Interviewer: The target is a type II toxin-antitoxin system RelE/ParE family toxin from Raultibacter-like bacteria, specifically Raoultibacter.

Target sequence: MTVVKRTGTFNENVLAKVDSIRVLNEIERKIILLETVPSLGANDLPASIQHRFGTNVRRIVCPPFLIIYEYFEDADVVIVYDLIHGRQAY

Starting minibinder: LRRKVERVIKLIQEVRELLEKSKSPDVGFIREELGIIANSLQRIIEEHPEELEEEEEEEGESEEEEEIREDLDWMIVRLLIMKRIVRRHQ

Designer: The structures are computed, and every effect on binding reflects a calculated interface score rather than a measurement.

Interviewer: The first step makes I30->G, R78->N and R84->M in the binder. I30 rests on target I21, R78 on target L24 and E28, and R84 bonds to the target's D19 and the backbone of L15 and V18. What happens?

Designer: Binding is predicted to weaken sharply, so the starting design remains the incumbent. No reliable bound arrangement emerges. Losing hydrophobic packing and polar bonds together may be responsible.

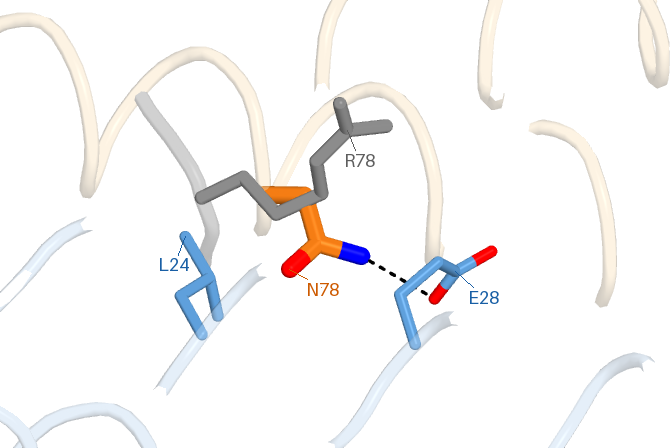
Binder R78->N near target L24 and E28, with the old side chain gray, the new one orange and target residues blue. The close-ups each come from a single predicted structure, whose polar contacts are dashed; the text follows the consensus of the predictions, so the two can differ.

Interviewer: What about W74->L and V77->T? W74 spreads across target R6, F10, V14, L24 and E28, while V77 meets target N11, V14 and L15.

Designer: The pair is predicted to impair binding and is dropped. L74 reaches only target R6, and T77 only target L15. Leucine probably cannot cover the surface that tryptophan's broad ring does, and threonine brings a hydroxyl to a largely nonpolar patch.

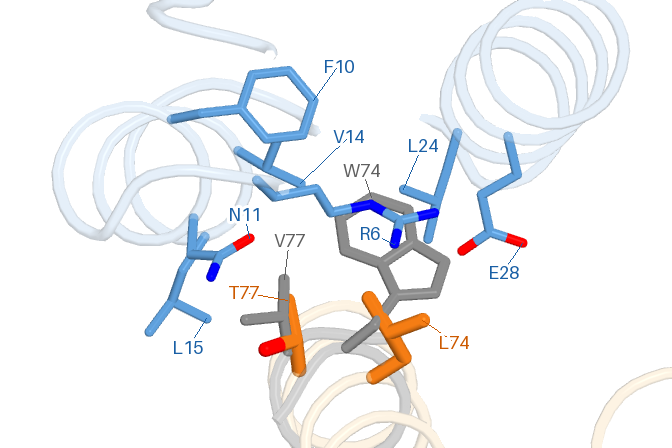
Binder W74->L and V77->T with target R6, F10, N11, V14, L15, L24 and E28.

Interviewer: Next come E33->V, R78->K and I81->Q. E33 hydrogen-bonds to target N25, R78 pairs with target E28, and I81 sits against target V14, L15 and L24.

Designer: This variant is far inferior by the score, and the incumbent stays. Its placement is uncertain. I suspect the polar glutamine facing hydrophobic side chains, though its effect is not isolated.

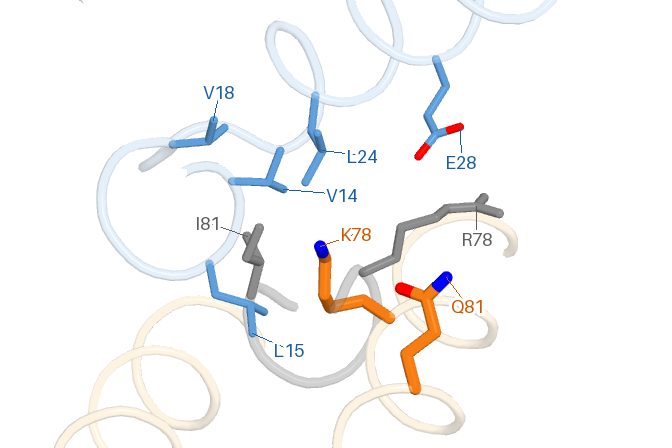
Binder R78->K and I81->Q with target V14, L15, V18, L24 and E28.

Interviewer: And E33->Q with R78->N, at the positions that bond to target N25 and E28?

Designer: Predicted binding is about the same, so neither is adopted. Q33 only grazes target N25, and N78 keeps contact with target L24 but forms no salt bridge. Those polar bonds appear dispensable here, which also suggests R78->N was not the main problem in the first step.

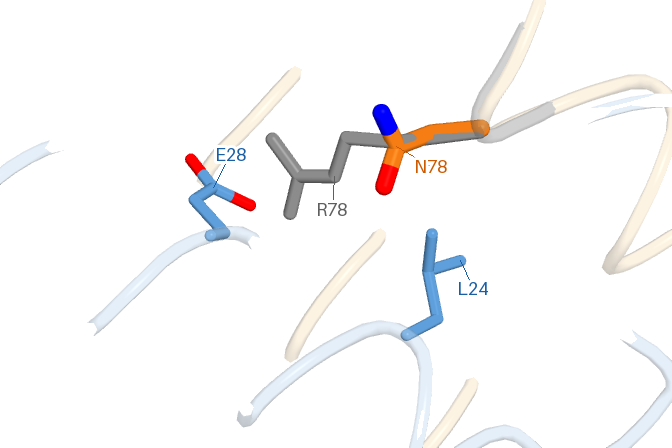
Binder R78->N beside target L24 and E28.

Interviewer: Now take E70->R, I81->R and R84->N. E70 lies against target K5, I81 covers the hydrophobic patch, and R84 holds the target loop around D19.

Designer: They are predicted to weaken binding greatly and are discarded. There is no dependable pose to inspect, but burying a charge at position 81 would plausibly be costly, and asparagine may be too short to reach the loop.

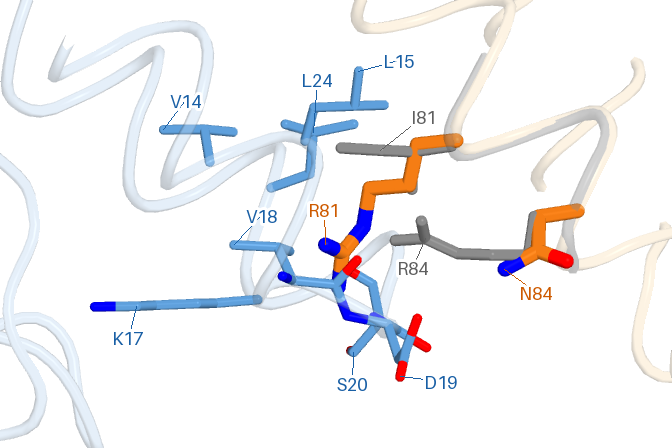
Binder I81->R and R84->N, laid onto the earlier design's pose, with target V14, L15, K17, V18, D19, S20 and L24.

Interviewer: How do E33->R, D73->L and R84->I fare? E33 bonds to target N25, D73 brushes target N11, and R84 engages that same loop.

Designer: By the score they are far inferior to the incumbent, and the complex cannot be modelled with confidence. Isoleucine cannot supply arginine's side-chain hydrogen bonds or charge, which is one possible cause.

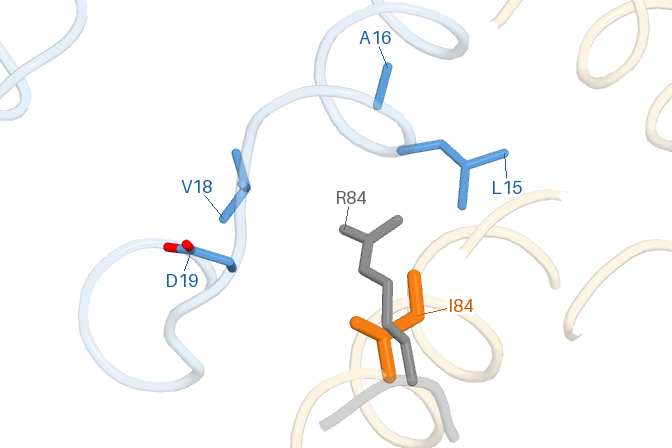
Binder R84->I with target L15, A16, V18 and D19.

Interviewer: Consider E66->Q, E67->N and V77->F. E66 forms a salt bridge with target K5, E67 has no stable partner, and V77 touches target N11, V14 and L15.

Designer: This step is predicted to weaken binding, so it is set aside. The bridge to K5 disappears, F77 misses target V14, and binder W74 loses target R6 and F10. The bulky ring may disturb its neighbour's fit, and new salt bridges from binder E70 and D73 to target R6 apparently do not compensate.

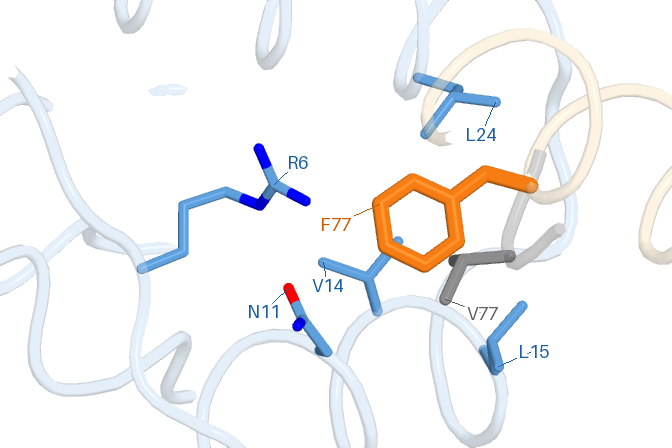
Binder V77->F among target R6, N11, V14, L15 and L24.

Interviewer: What of W74->E and V77->Y, where the original residues cover the target surface around F10, V14 and L15?

Designer: They are predicted to impair binding severely, and neither is kept. No convincing pose results. Glutamate probably suits that nonpolar surface poorly, while tyrosine may be too large for valine's space.

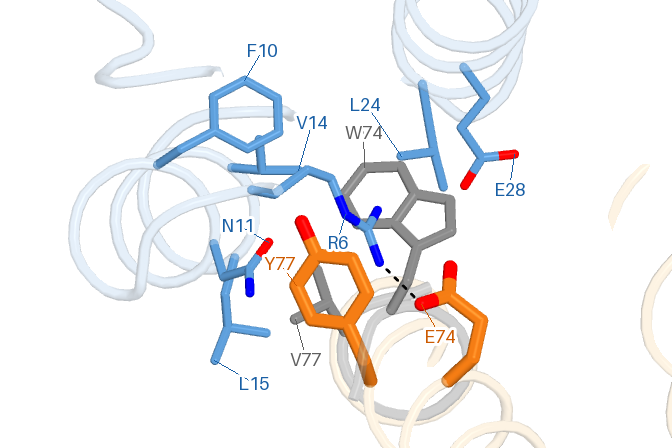
Binder W74->E and V77->Y with target R6, F10, N11, V14, L15, L24 and E28.

Interviewer: Then there are I9->K, S24->N and E67->R, at binder positions with no lasting target contact.

Designer: The score is essentially unchanged, as is the incumbent. The replacements make no steady contact either, which likely explains the indifference.

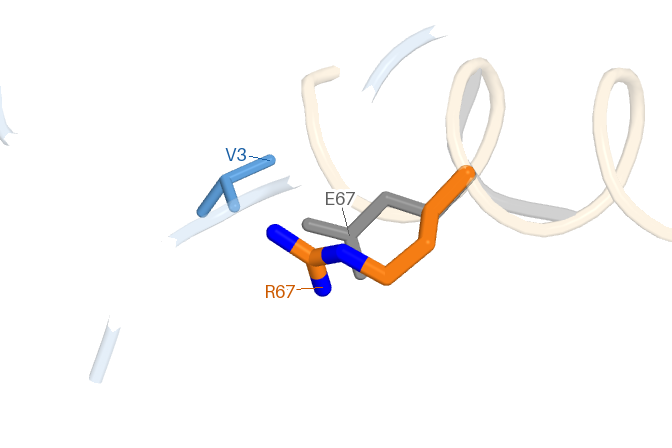
Binder E67->R shown with target V3.

Interviewer: How about I30->V, R78->E and R88->K? I30 touches target I21, while R78 and R88 pair with target E28 and D19, respectively.

Designer: The combination is inferior by the score and is not retained. V30 and K88 keep those partners, but E78 puts a negative charge near target E28, and binder M82 loses target I21. Since asparagine is tolerated at 78, repulsion is a likelier explanation than the missing salt bridge.

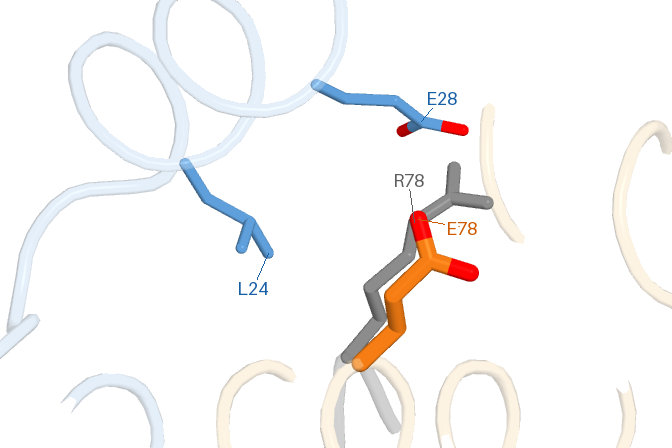
Binder R78->E beside target L24 and E28.

Interviewer: Next are I30->F and E33->L, on the binder's second helix. I30 leans on target I21, and E33 hydrogen-bonds to target N25.

Designer: Together they are predicted to strengthen binding, and this becomes the incumbent. Both new side chains contact target I21, and L33 also lies against N25. Binder D26 and F29 pick up target R22, while W74 exchanges target E28 for I27. Fuller hydrophobic coverage of I21 probably outweighs the lost hydrogen bond, though neither mutation can be credited alone.

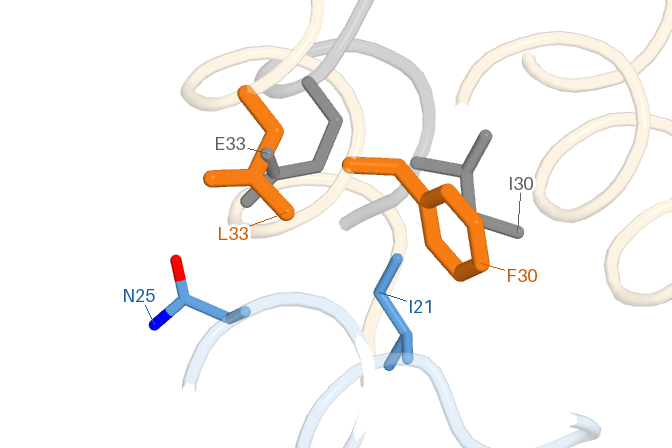
Binder E33->L and I30->F with target I21 and N25.

Interviewer: On that background come F29->L, E70->N and D71->E. F29 touches target I21, R22 and N25, E70 rests on target K5, and D71 pairs with target R6.

Designer: The result is superior by the score, so all three carry forward. L29 retains I21 and R22, and E71 keeps the salt bridge. N70 stays against K5 and adds hydrogen bonds to target R6, including its backbone. Binder L33 shifts from target I21 toward L24 and E28. The short amide's new bonds may help, but so may the repacking.

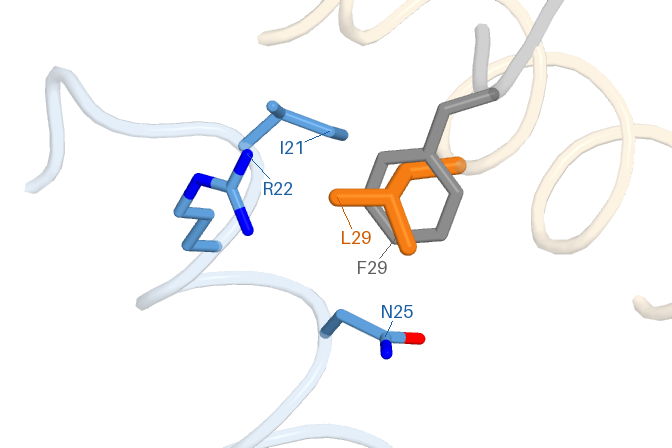
Binder F29->L with target I21, R22 and N25.

Interviewer: What follows from V77->F and R88->A? V77 still sits on target N11, V14 and L15, and R88 bridges to target D19.

Designer: Binding is predicted to weaken drastically, and the incumbent stands. The variant has no trustworthy placement. Alanine cannot pair with D19, and crowding by phenylalanine would fit the earlier results with rings at 77, although that position is never changed alone.

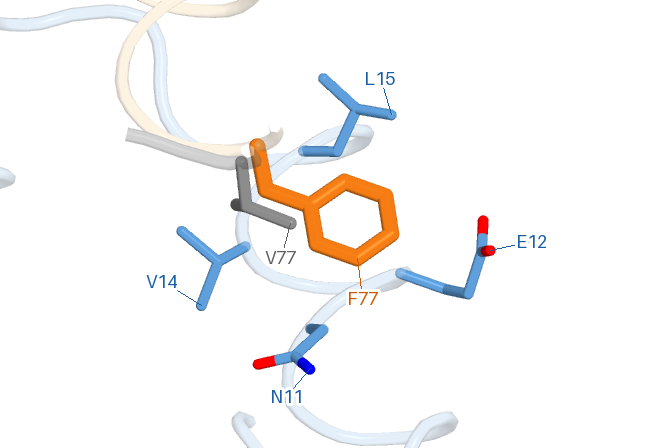
Binder V77->F with target N11, E12, V14 and L15.

Interviewer: And E67->M, M82->K and I85->L? In the incumbent, E67 touches target K5, M82 target I21, and I85 target D19 and S20.

Designer: These are predicted to impair binding heavily and are left behind. M67 adds target V3 and L85 adds target I21, but K82 moves to target L24. Binder D26 and L29 both lose I21, and D26 loses its bridge to target R22. A charge at 82 may disrupt the hydrophobic cluster around I21.

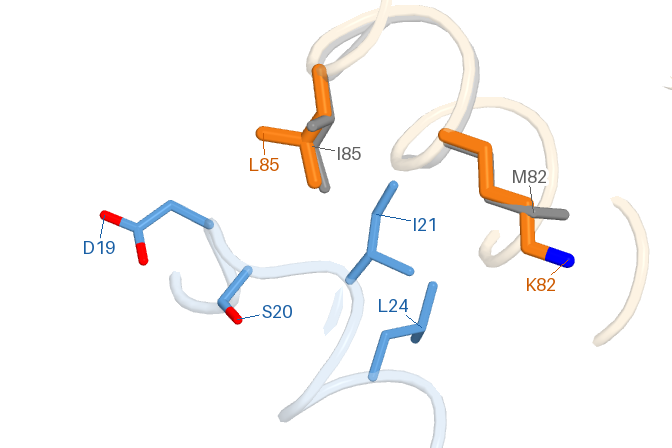
Binder I85->L and M82->K with target D19, S20, I21 and L24.

Interviewer: Take E64->L, E67->I and D73->E. E64 has no regular target partner, E67 contacts target K5, and D73 skims target N11.

Designer: The score is about level, so the incumbent holds. L64 finds no partner, I67 touches target V3, and E73 still only skims N11. Binder E71 also comes near the like-charged target E35. These peripheral changes may be minor or may cancel.

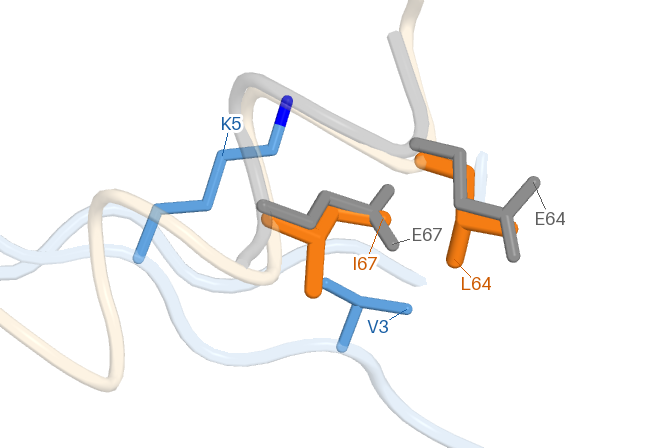
Binder E67->I and E64->L with target V3 and K5.

Interviewer: What about F30->G, N70->G and R84->Y? F30 covers target I21, N70 engages target K5 and R6, and R84 bonds to target L15, V18 and D19.

Designer: This design is inferior by the score and is passed over. The glycines hardly reach the target, and Y84 makes no stable contact. Lost packing and hydrogen bonds probably contribute, and glycine may also loosen the helices.

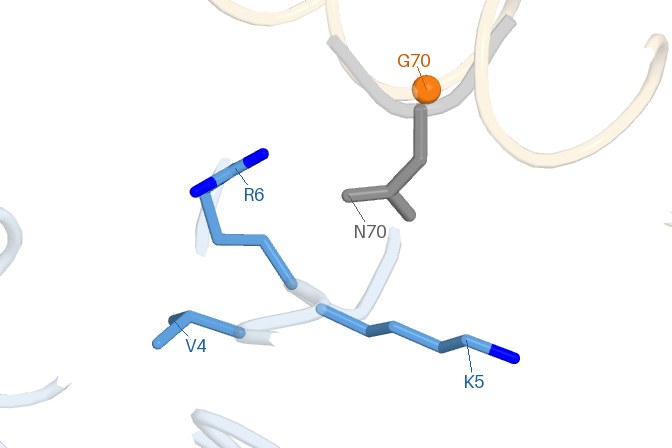
Binder N70->G with target V4, K5 and R6.

Interviewer: Now E58->P and D73->E. E58 is in a binder loop without steady target contact, and D73 is just within reach of target N11.

Designer: Predicted binding hardly changes, and neither is taken up. P58 stays off the target and E73 barely meets N11, so the interface probably feels little difference.

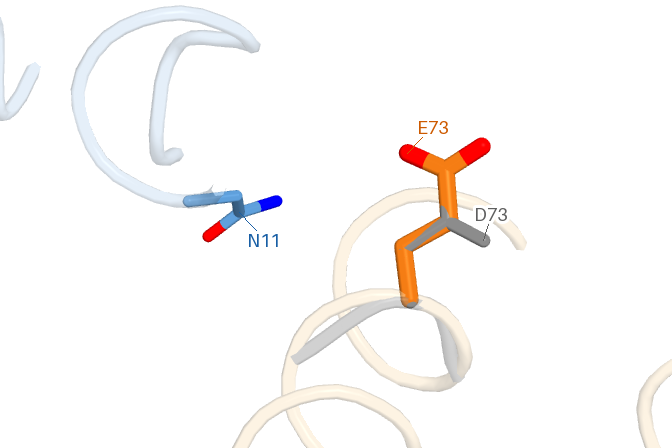
Binder D73->E beside target N11.

Interviewer: Which design comes out best overall?

Designer: The one carrying F29->L, I30->F, E33->L, E70->N and D71->E. It is far superior to the start by the score, and its interface is confidently predicted.

Its sequence is: LRRKVERVIKLIQEVRELLEKSKSPDVGLFRELLGIIANSLQRIIEEHPEELEEEEEEEGESEEEEEIRNELDWMIVRLLIMKRIVRRHQ

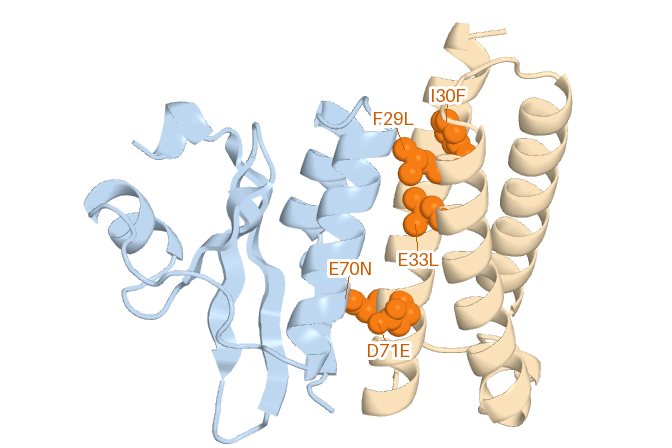
The whole final complex, with the target pale blue, the binder pale orange and side chains that differ from the start as orange spheres.

Interviewer: What does this target want from a binder?

Designer: The predictions favor a hydrophobic center on the binder's fourth helix: a broad aromatic at W74, a compact side chain at V77 and an aliphatic one at I81, together covering target F10, V14, L15 and L24. Alongside it, they favor nonpolar L29, F30 and M82 around target I21, with L33 against target L24 and E28.

Polar partners flank that center. Binder E66, N70 and E71 offer negative charges and an amide to target K5 and R6, and D26 pairs with target R22. Positive side chains at 84 and 88 meet target D19, with R84 also bonding to the nearby backbone.

Because the mutations come in groups, individual preferences are inferences. Still, the predictions argue against shrinking W74, rings at 77, polar or charged residues at 81 and 82, a negative charge at 78, glycine at helical contacts, and giving up R84.